The target is the bacterial small ribosomal subunit protein bS16, with the sequence: MVKIRLKRMGKKRKPFYHVVVADARTARDGKIIDKVGTYDPMTTPSTINIDLEKVTTWIKNGAKPTETAKKLIDIAEKAGK

The starting binder is a nanobody of 124 residues: QVQLQESGGGLVQPGGSLRLSCAASGRTSGYTYMGWFRQAPGKGREFVASIDEIVDAIDYTDSVKGRFTISRDNAKNTMYLQMNNLKPEDTATYYCARRRPRVGGSPSGREFHWGQGTQVTVSS

A model of the two together, with the target as the first chain:
Amino acid sequence: MVKIRLKRMGKKRKPFYHVVVADARTARDGKIIDKVGTYDPMTTPSTINIDLEKVTTWIKNGAKPTETAKKLIDIAEKAGK
Amino acid sequence: QVQLQESGGGLVQPGGSLRLSCAASGRTSGYTYMGWFRQAPGKGREFVASIDEIVDAIDYTDSVKGRFTISRDNAKNTMYLQMNNLKPEDTATYYCARRRPRVGGSPSGREFHWGQGTQVTVSS
């Protein structure tokens, strides 16, 4: 099962996230399959970048977003409309 | 629309404490950025503190670190700013704000929604 999740990057006091596609059976610090976006919670306001074309394709192919990733995807989809 | 109401401002001596509250009502969905800003006379509005609902990240401007604490109570849809060891330079009108996150170059949801402000005066 393939999932879309957040992977924390950056320093301890400066969180930054990649939104990634990974196999659910692989260790959480293992290889990612694809990077589909970023989330920076430390800008004013927070900044989302999501490649919706990639995300749509992965979801059609059976990828399941985590609840946090789904929030980011939903916000990004609504902003495009 | 989201509506914001601040309370808790007042007059306090240097070294004192105040706790500001910001109650949100109306349509709050998607407004995951929450912050406090302040404006002294003759100056622009400046960032004080923020909290993020998505990953619970907290940020402060340097001049308030260690003195101010931002928090939220999701059940009451309320954000707080605990202000300790207040200094005369903290004197300002304090505004709470909510906004949707910035999405790439998208313009949707880009305006801050502001409360009416609450006055904080730190004076002998």

The site spans target strand residues Tyr17, Tyr39 and Thr47 to Asn49, the loop from Pro41 to Ser46, and a helical surface from Thr68 to Gly80. At the outset, the binder's CDR2 lies against target Tyr17, Tyr39 and Pro41, while CDR3 pairs its backbone with target Ser46 and Ile48. Numbering is sequential along each chain and follows no antibody scheme. All structures and effects on binding are computed predictions, not measurements. Each variant is compared with the parent sequence, meaning the best design up to that point.

Mutating aspartate 52 to serine, arginine 102 to leucine and glycine 104 to leucine greatly weakens predicted binding. In the parent, binder Asp52 hydrogen-bonds to target Tyr39, while the CDR3 residues make the backbone pairing. The variant cannot be placed reliably on the target. Serine may be too short to reach Tyr39, but the mutations cannot be judged separately.

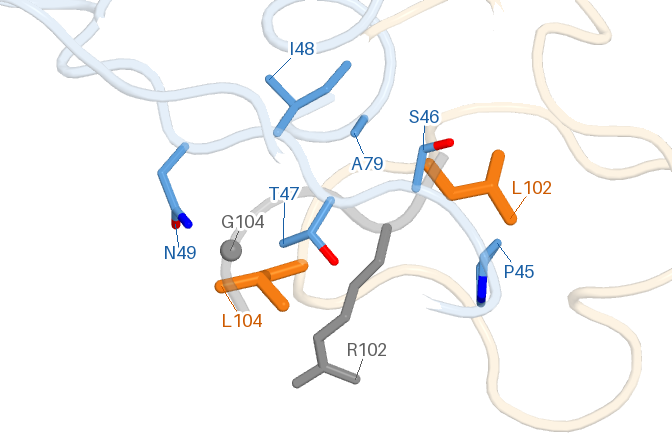
Arginine 102 to leucine and glycine 104 to leucine, overlaid on the parent's pose near target Pro45 to Asn49, with old side chains gray, new ones orange and target residues blue. In every panel, a dashed line is a polar contact in that particular model; the text follows the consensus of the predictions, so the two can differ.

The isoleucine 54 to leucine variant is a stronger predicted binder than its parent. This CDR2 residue keeps its contacts with target Tyr39 and Leu72 and now also reaches Lys71. Moving the branch one carbon outward plausibly fits the hydrophobic side chain better between strand and helix. Binder Tyr33 and Phe112 also gain contacts with the target loop, and this variant becomes the parent.

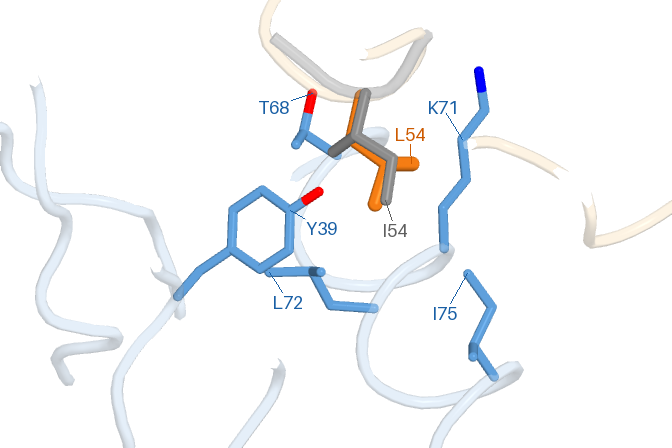
Isoleucine 54 to leucine beside target Tyr39, Lys71 and Leu72.

Combining tyrosine 33 to phenylalanine, proline 101 to alanine and arginine 102 to lysine gives a worse binder in the model. Binder Tyr33, in CDR1, rests against target Thr44 to Ser46, whereas phenylalanine finds no stable contact. Ala101 gives up proline's contact with target Ile75 and touches Ser46 instead, while Lys102 retains the backbone pairing. Thinner packing may explain the decline.

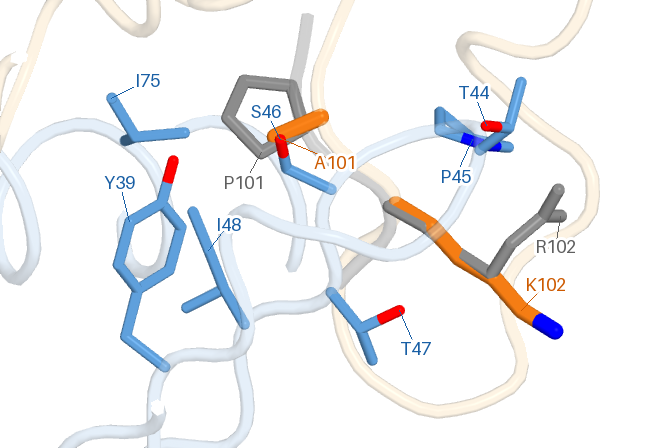
Arginine 102 to lysine and proline 101 to alanine near target Thr44 to Ile48 and Ile75.

With aspartate 52 to glutamate, leucine 54 to phenylalanine and arginine 110 to tryptophan, the modelled grip loosens sharply. No dependable pose remains. Binder Arg110 only grazes target Lys78 in the parent, but residues 52 and 54 both sit against Tyr39, where a longer acid and an aromatic ring could cause crowding.

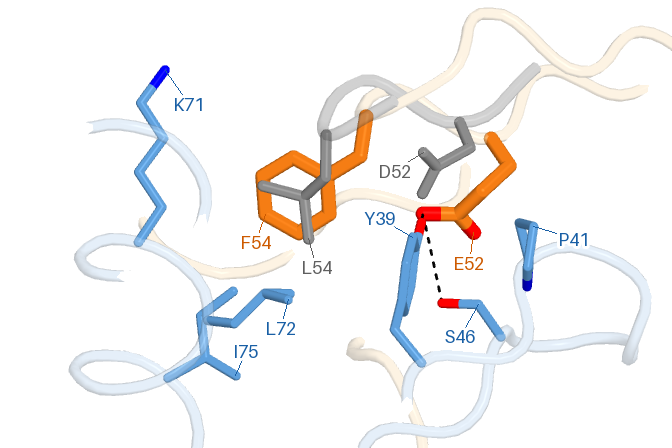
Leucine 54 to phenylalanine and aspartate 52 to glutamate near target Tyr39, Pro41 and Leu72.

If serine 106 is changed to isoleucine, binding is expected to be comparable. Both side chains touch target Ala79 from CDR3, so the added hydrophobic bulk finds no new partner. Serine is retained.

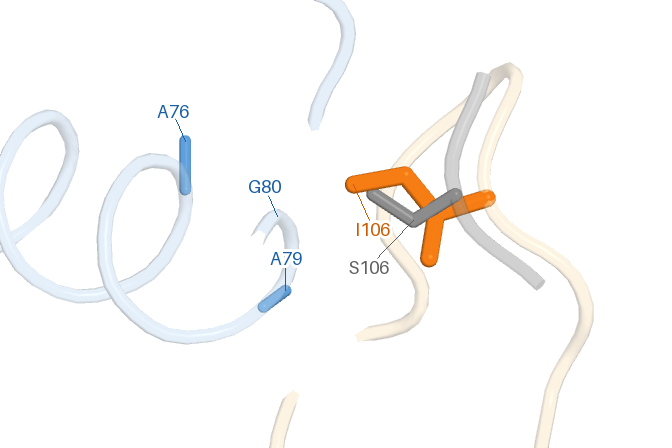
Serine 106 to isoleucine beside target Ala76, Ala79 and Gly80.

With threonine 32 to lysine, tyrosine 33 to lysine and aspartate 52 to arginine, computed binding comes out far weaker. The parent uses these positions to brush target Ile75, cover the loop and hydrogen-bond to Tyr39, respectively. The variant has no reliable placement, perhaps because long, positively charged side chains suit these largely uncharged surfaces poorly.

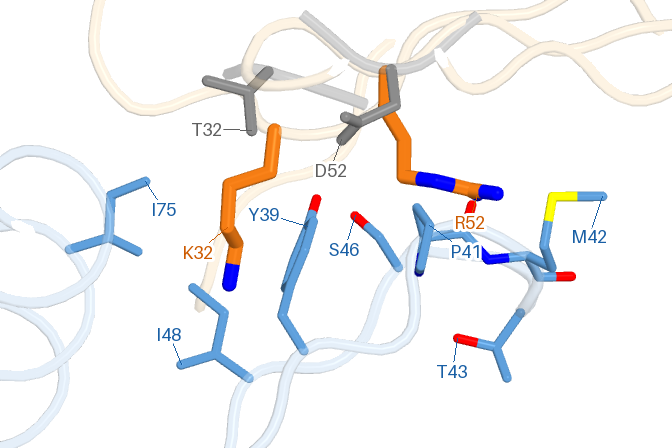
Aspartate 52 to arginine and threonine 32 to lysine, overlaid on the parent's pose near target Tyr39, Pro41 and Ile75.

The predicted consequence of serine 108 to arginine is weaker binding. Neither residue holds a steady contact with the target from this CDR3 position, and the contacts do not explain the loss.

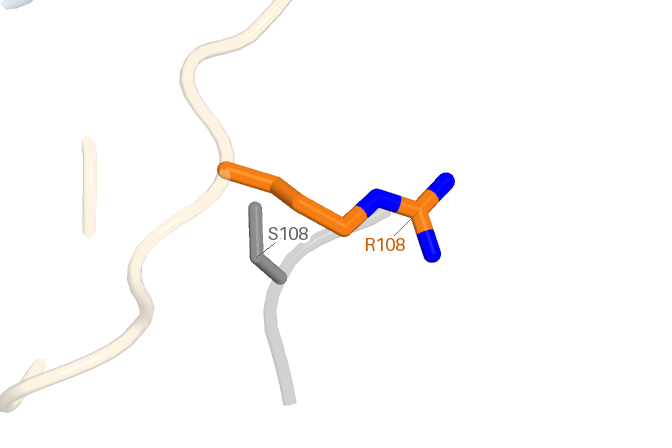
Serine 108 to arginine, with no target residue close enough to be drawn.

The variant carrying only arginine 102 to lysine is a much weaker predicted binder than the parent. Its backbone bonds to target Ser46 and Ile48 persist, but binder Tyr33 leaves the target loop. The effect may therefore be indirect, with a change that conserves charge still altering how neighbouring residues settle.

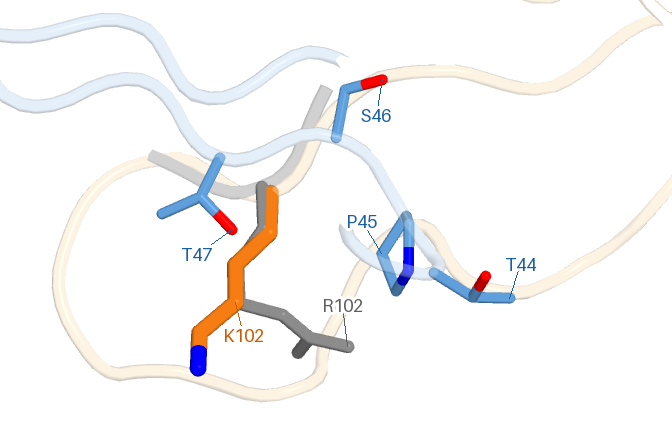
Arginine 102 to lysine beside target Thr44 to Thr47.

Together, tyrosine 33 to phenylalanine, valine 103 to leucine and phenylalanine 112 to asparagine make a far worse binder in the model. Leu103 adds target Ile48 to valine's contacts with Ala76 and Ala79. However, Phe33 misses target Ser46, Asn112 loses the ring's contacts with Thr44 and Pro45, and binder Phe37 leaves Thr44. Reduced aromatic cover of the loop is a possible cause.

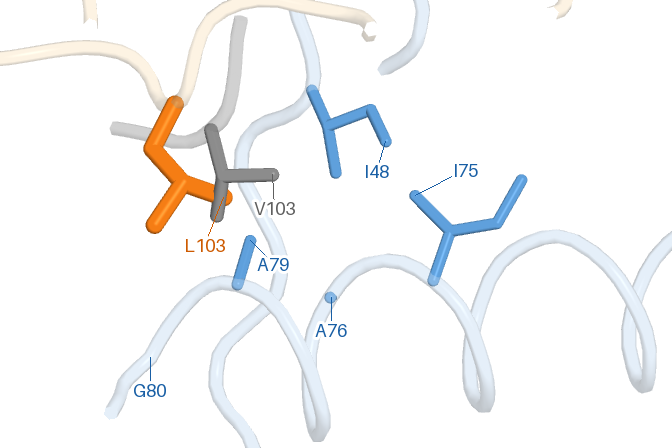
Valine 103 to leucine among target Ile48, Ile75, Ala76 and Ala79.

Under leucine 54 to isoleucine, valine 55 to isoleucine and alanine 57 to glutamate, the predicted grip neither tightens nor loosens. Ile54 trades target Lys71 for Ile75, Ile55 keeps valine's partners, and Glu57 exchanges contact with Pro41 for a hydrogen bond to Tyr17. Hydrogen bonds also form to target Lys71 and Lys78, while binder Tyr33 leaves the loop. Gains and losses may cancel, and the parent stands.

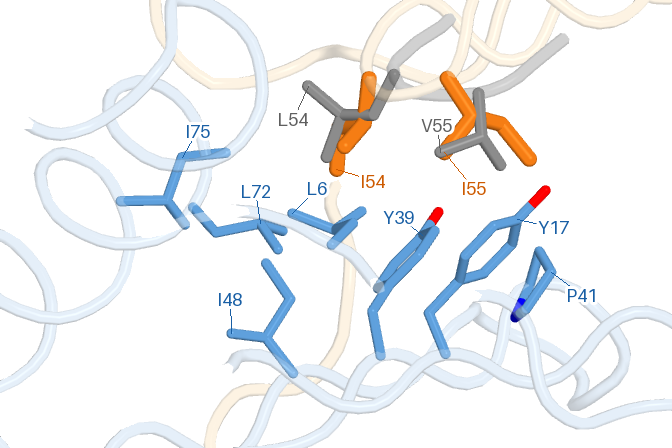
Leucine 54 to isoleucine and valine 55 to isoleucine near target Tyr17, Tyr39, Leu72 and Ile75.

If glycine 30 to alanine, threonine 32 to serine and aspartate 52 to leucine are introduced, predicted binding is much poorer. The model finds no settled arrangement. Both CDR1 residues only skim target Ile75 in the parent, so suspicion falls on Leu52, whose side chain cannot hydrogen-bond to Tyr39, although that mutation is not tested alone.

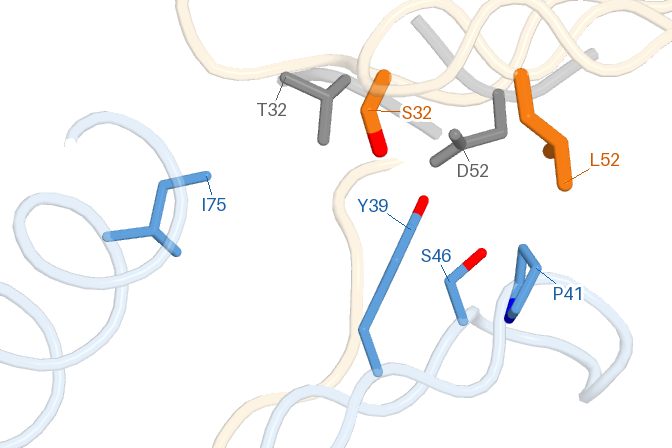
Aspartate 52 to leucine and threonine 32 to serine near target Tyr39, Pro41 and Ile75.

With glycine 30 to leucine, arginine 102 to lysine and glycine 104 to valine, computed binding comes out stronger. Leu30 reaches target Lys78, and Val104 adds contact with Asn49 while preserving the backbone bond to Ile48. Lys102 keeps its pairing, and binder Val103 gains target Ile48, though Leu54 loses Leu72. Since Lys102 alone is unfavorable, the benefit plausibly comes from the side chains replacing the glycines, which may add packing and restrain the loops. All three mutations enter the parent sequence.

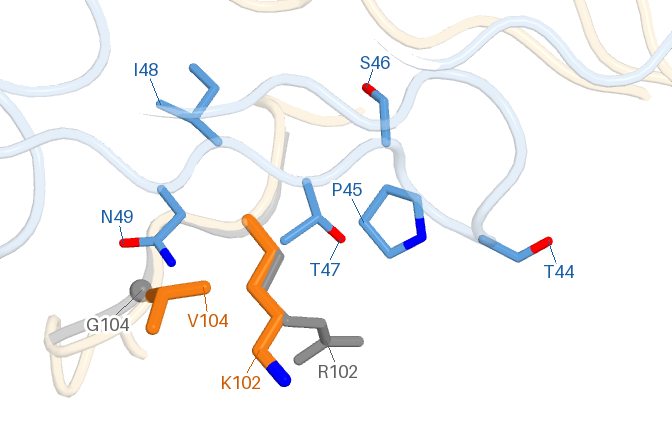
Arginine 102 to lysine and glycine 104 to valine along target Thr44 to Asn49.

Mutating aspartate 59 to glutamine, valine 104 to serine and phenylalanine 112 to methionine weakens predicted binding. Gln59 still touches target Met42, and Ser104 keeps valine's partners. Met112, however, loses target Pro45, and binder Tyr33 and Phe37 lose Ser46 and Thr44, respectively. Aromatic rings pack well against proline, so removing Phe112 may contribute.

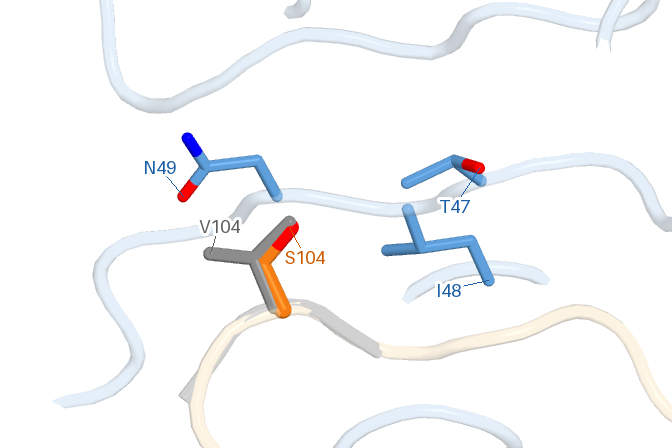
Valine 104 to serine beside target Thr47, Ile48 and Asn49.

The alanine 57 to tyrosine variant is a weaker predicted binder than its parent. The CDR2 ring extends beyond target Pro41 to Pro15 and Met42, and binder Asp52 gains a hydrogen bond to Ser46. Yet binder Tyr33 and Phe37 lose contacts with the target loop, suggesting that the bulk disturbs the surrounding fit.

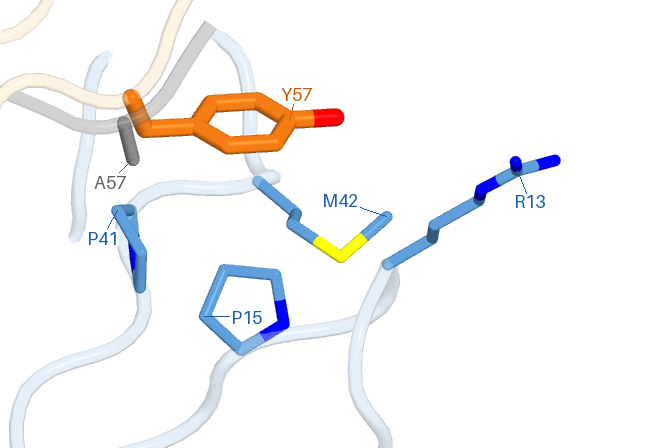
Alanine 57 to tyrosine near target Arg13, Pro15, Pro41 and Met42.

The combination of valine 55 to isoleucine, proline 101 to alanine and valine 104 to isoleucine is computed to be a worse binder. Ile55 keeps the same partners and Ile104 adds target Thr47, but the pose shifts and binder Tyr33 leaves the loop. Ala101 again fails to reach target Ile75, suggesting that proline helps span strand and helix.

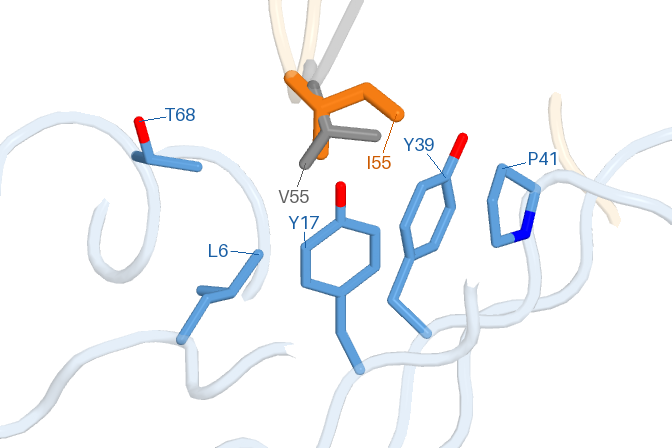
Valine 55 to isoleucine near target Tyr17, Tyr39 and Pro41.

With serine 29 to aspartate, valine 55 to threonine and phenylalanine 112 to isoleucine, the modelled grip loosens greatly. Asp29 forms a salt bridge with target Lys78, and nearby CDR1 residues gain hydrogen bonds. Meanwhile, the more polar Thr55 loses target Pro41, Ile112 loses Pro45, and binder Tyr33 disengages. The new polar bonds apparently cannot replace this packing.

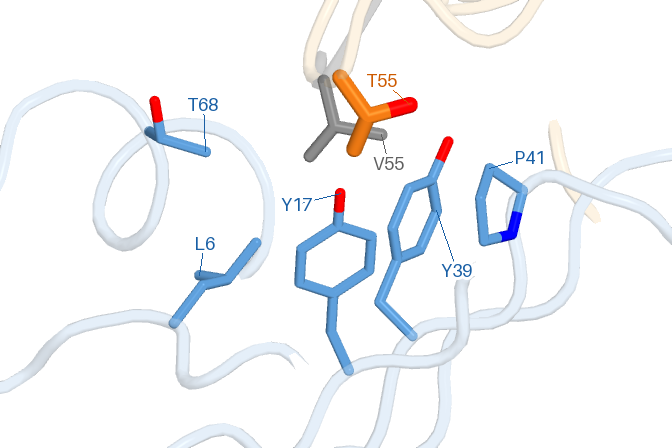
Valine 55 to threonine near target Tyr17, Tyr39 and Pro41.

If valine 55 to isoleucine, serine 108 to arginine and arginine 110 to threonine are made together, binding is predicted to be better. Ile55 stays against target Tyr17, Tyr39 and Pro41. Thr110 gives up arginine's hydrogen bond to the backbone of target Lys81 and touches Pro45. Arg108 and binder Ser106 now hydrogen-bond to the backbone of target Lys78 and Ala79, respectively, although binder Tyr33 leaves the loop. Arg108 alone is unfavorable in an earlier parent, so its value seems to depend on context, perhaps on Arg110 vacating the end of the helix. These mutations are kept.

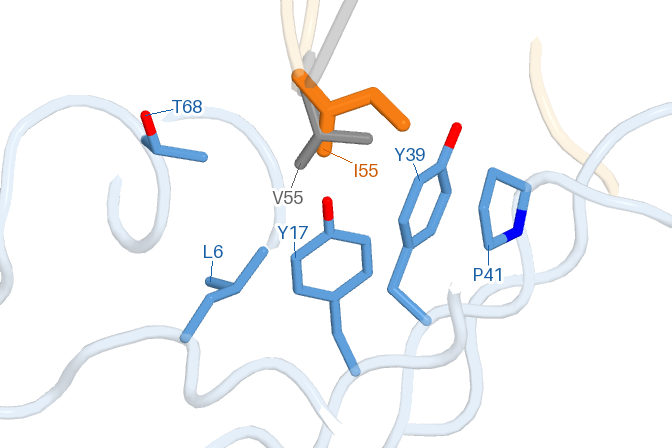
Valine 55 to isoleucine beside target Leu6, Tyr17, Tyr39, Pro41 and Thr68.

This variant is the best overall, with a confidently modelled interface and far better predicted binding than the starting design. It carries Leu30, Leu54, Ile55, Lys102, Val104, Arg108 and Thr110: QVQLQESGGGLVQPGGSLRLSCAASGRTSLYTYMGWFRQAPGKGREFVASIDELIDAIDYTDSVKGRFTISRDNAKNTMYLQMNNLKPEDTATYYCARRRPKVVGSPRGTEFHWGQGTQVTVSS

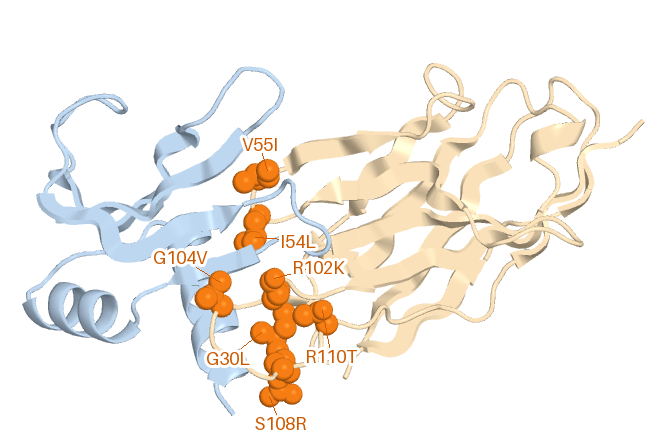
The final complex, with the target pale blue, the binder pale orange and side chains that differ from the start as orange spheres.

The predictions favor a binder that surrounds target Tyr39 with a hydrogen-bonding aspartate at position 52 and aliphatic side chains at 54 and 55. Leucine 54 is the only improvement shown in isolation, and every variant replacing Asp52 loses its pose, though always alongside other mutations. In CDR3, they favor backbone pairing from positions 102 and 104 to target Ser46 and Ile48, with Pro101 and Val103 covering the neighbouring strand and helix. The best design adds modest hydrophobic side chains at 30 and 104, and hydrogen-bond donors at 106 and 108 facing the helix end.

The predictions discourage an aromatic ring at 57 and combinations that remove Pro101 or Phe112 or make position 55 polar. Loss of the Tyr33 contacts often accompanies a decline, but the best design does without them. Lys102 and Arg108 are favored only in combination and are best avoided as single mutations.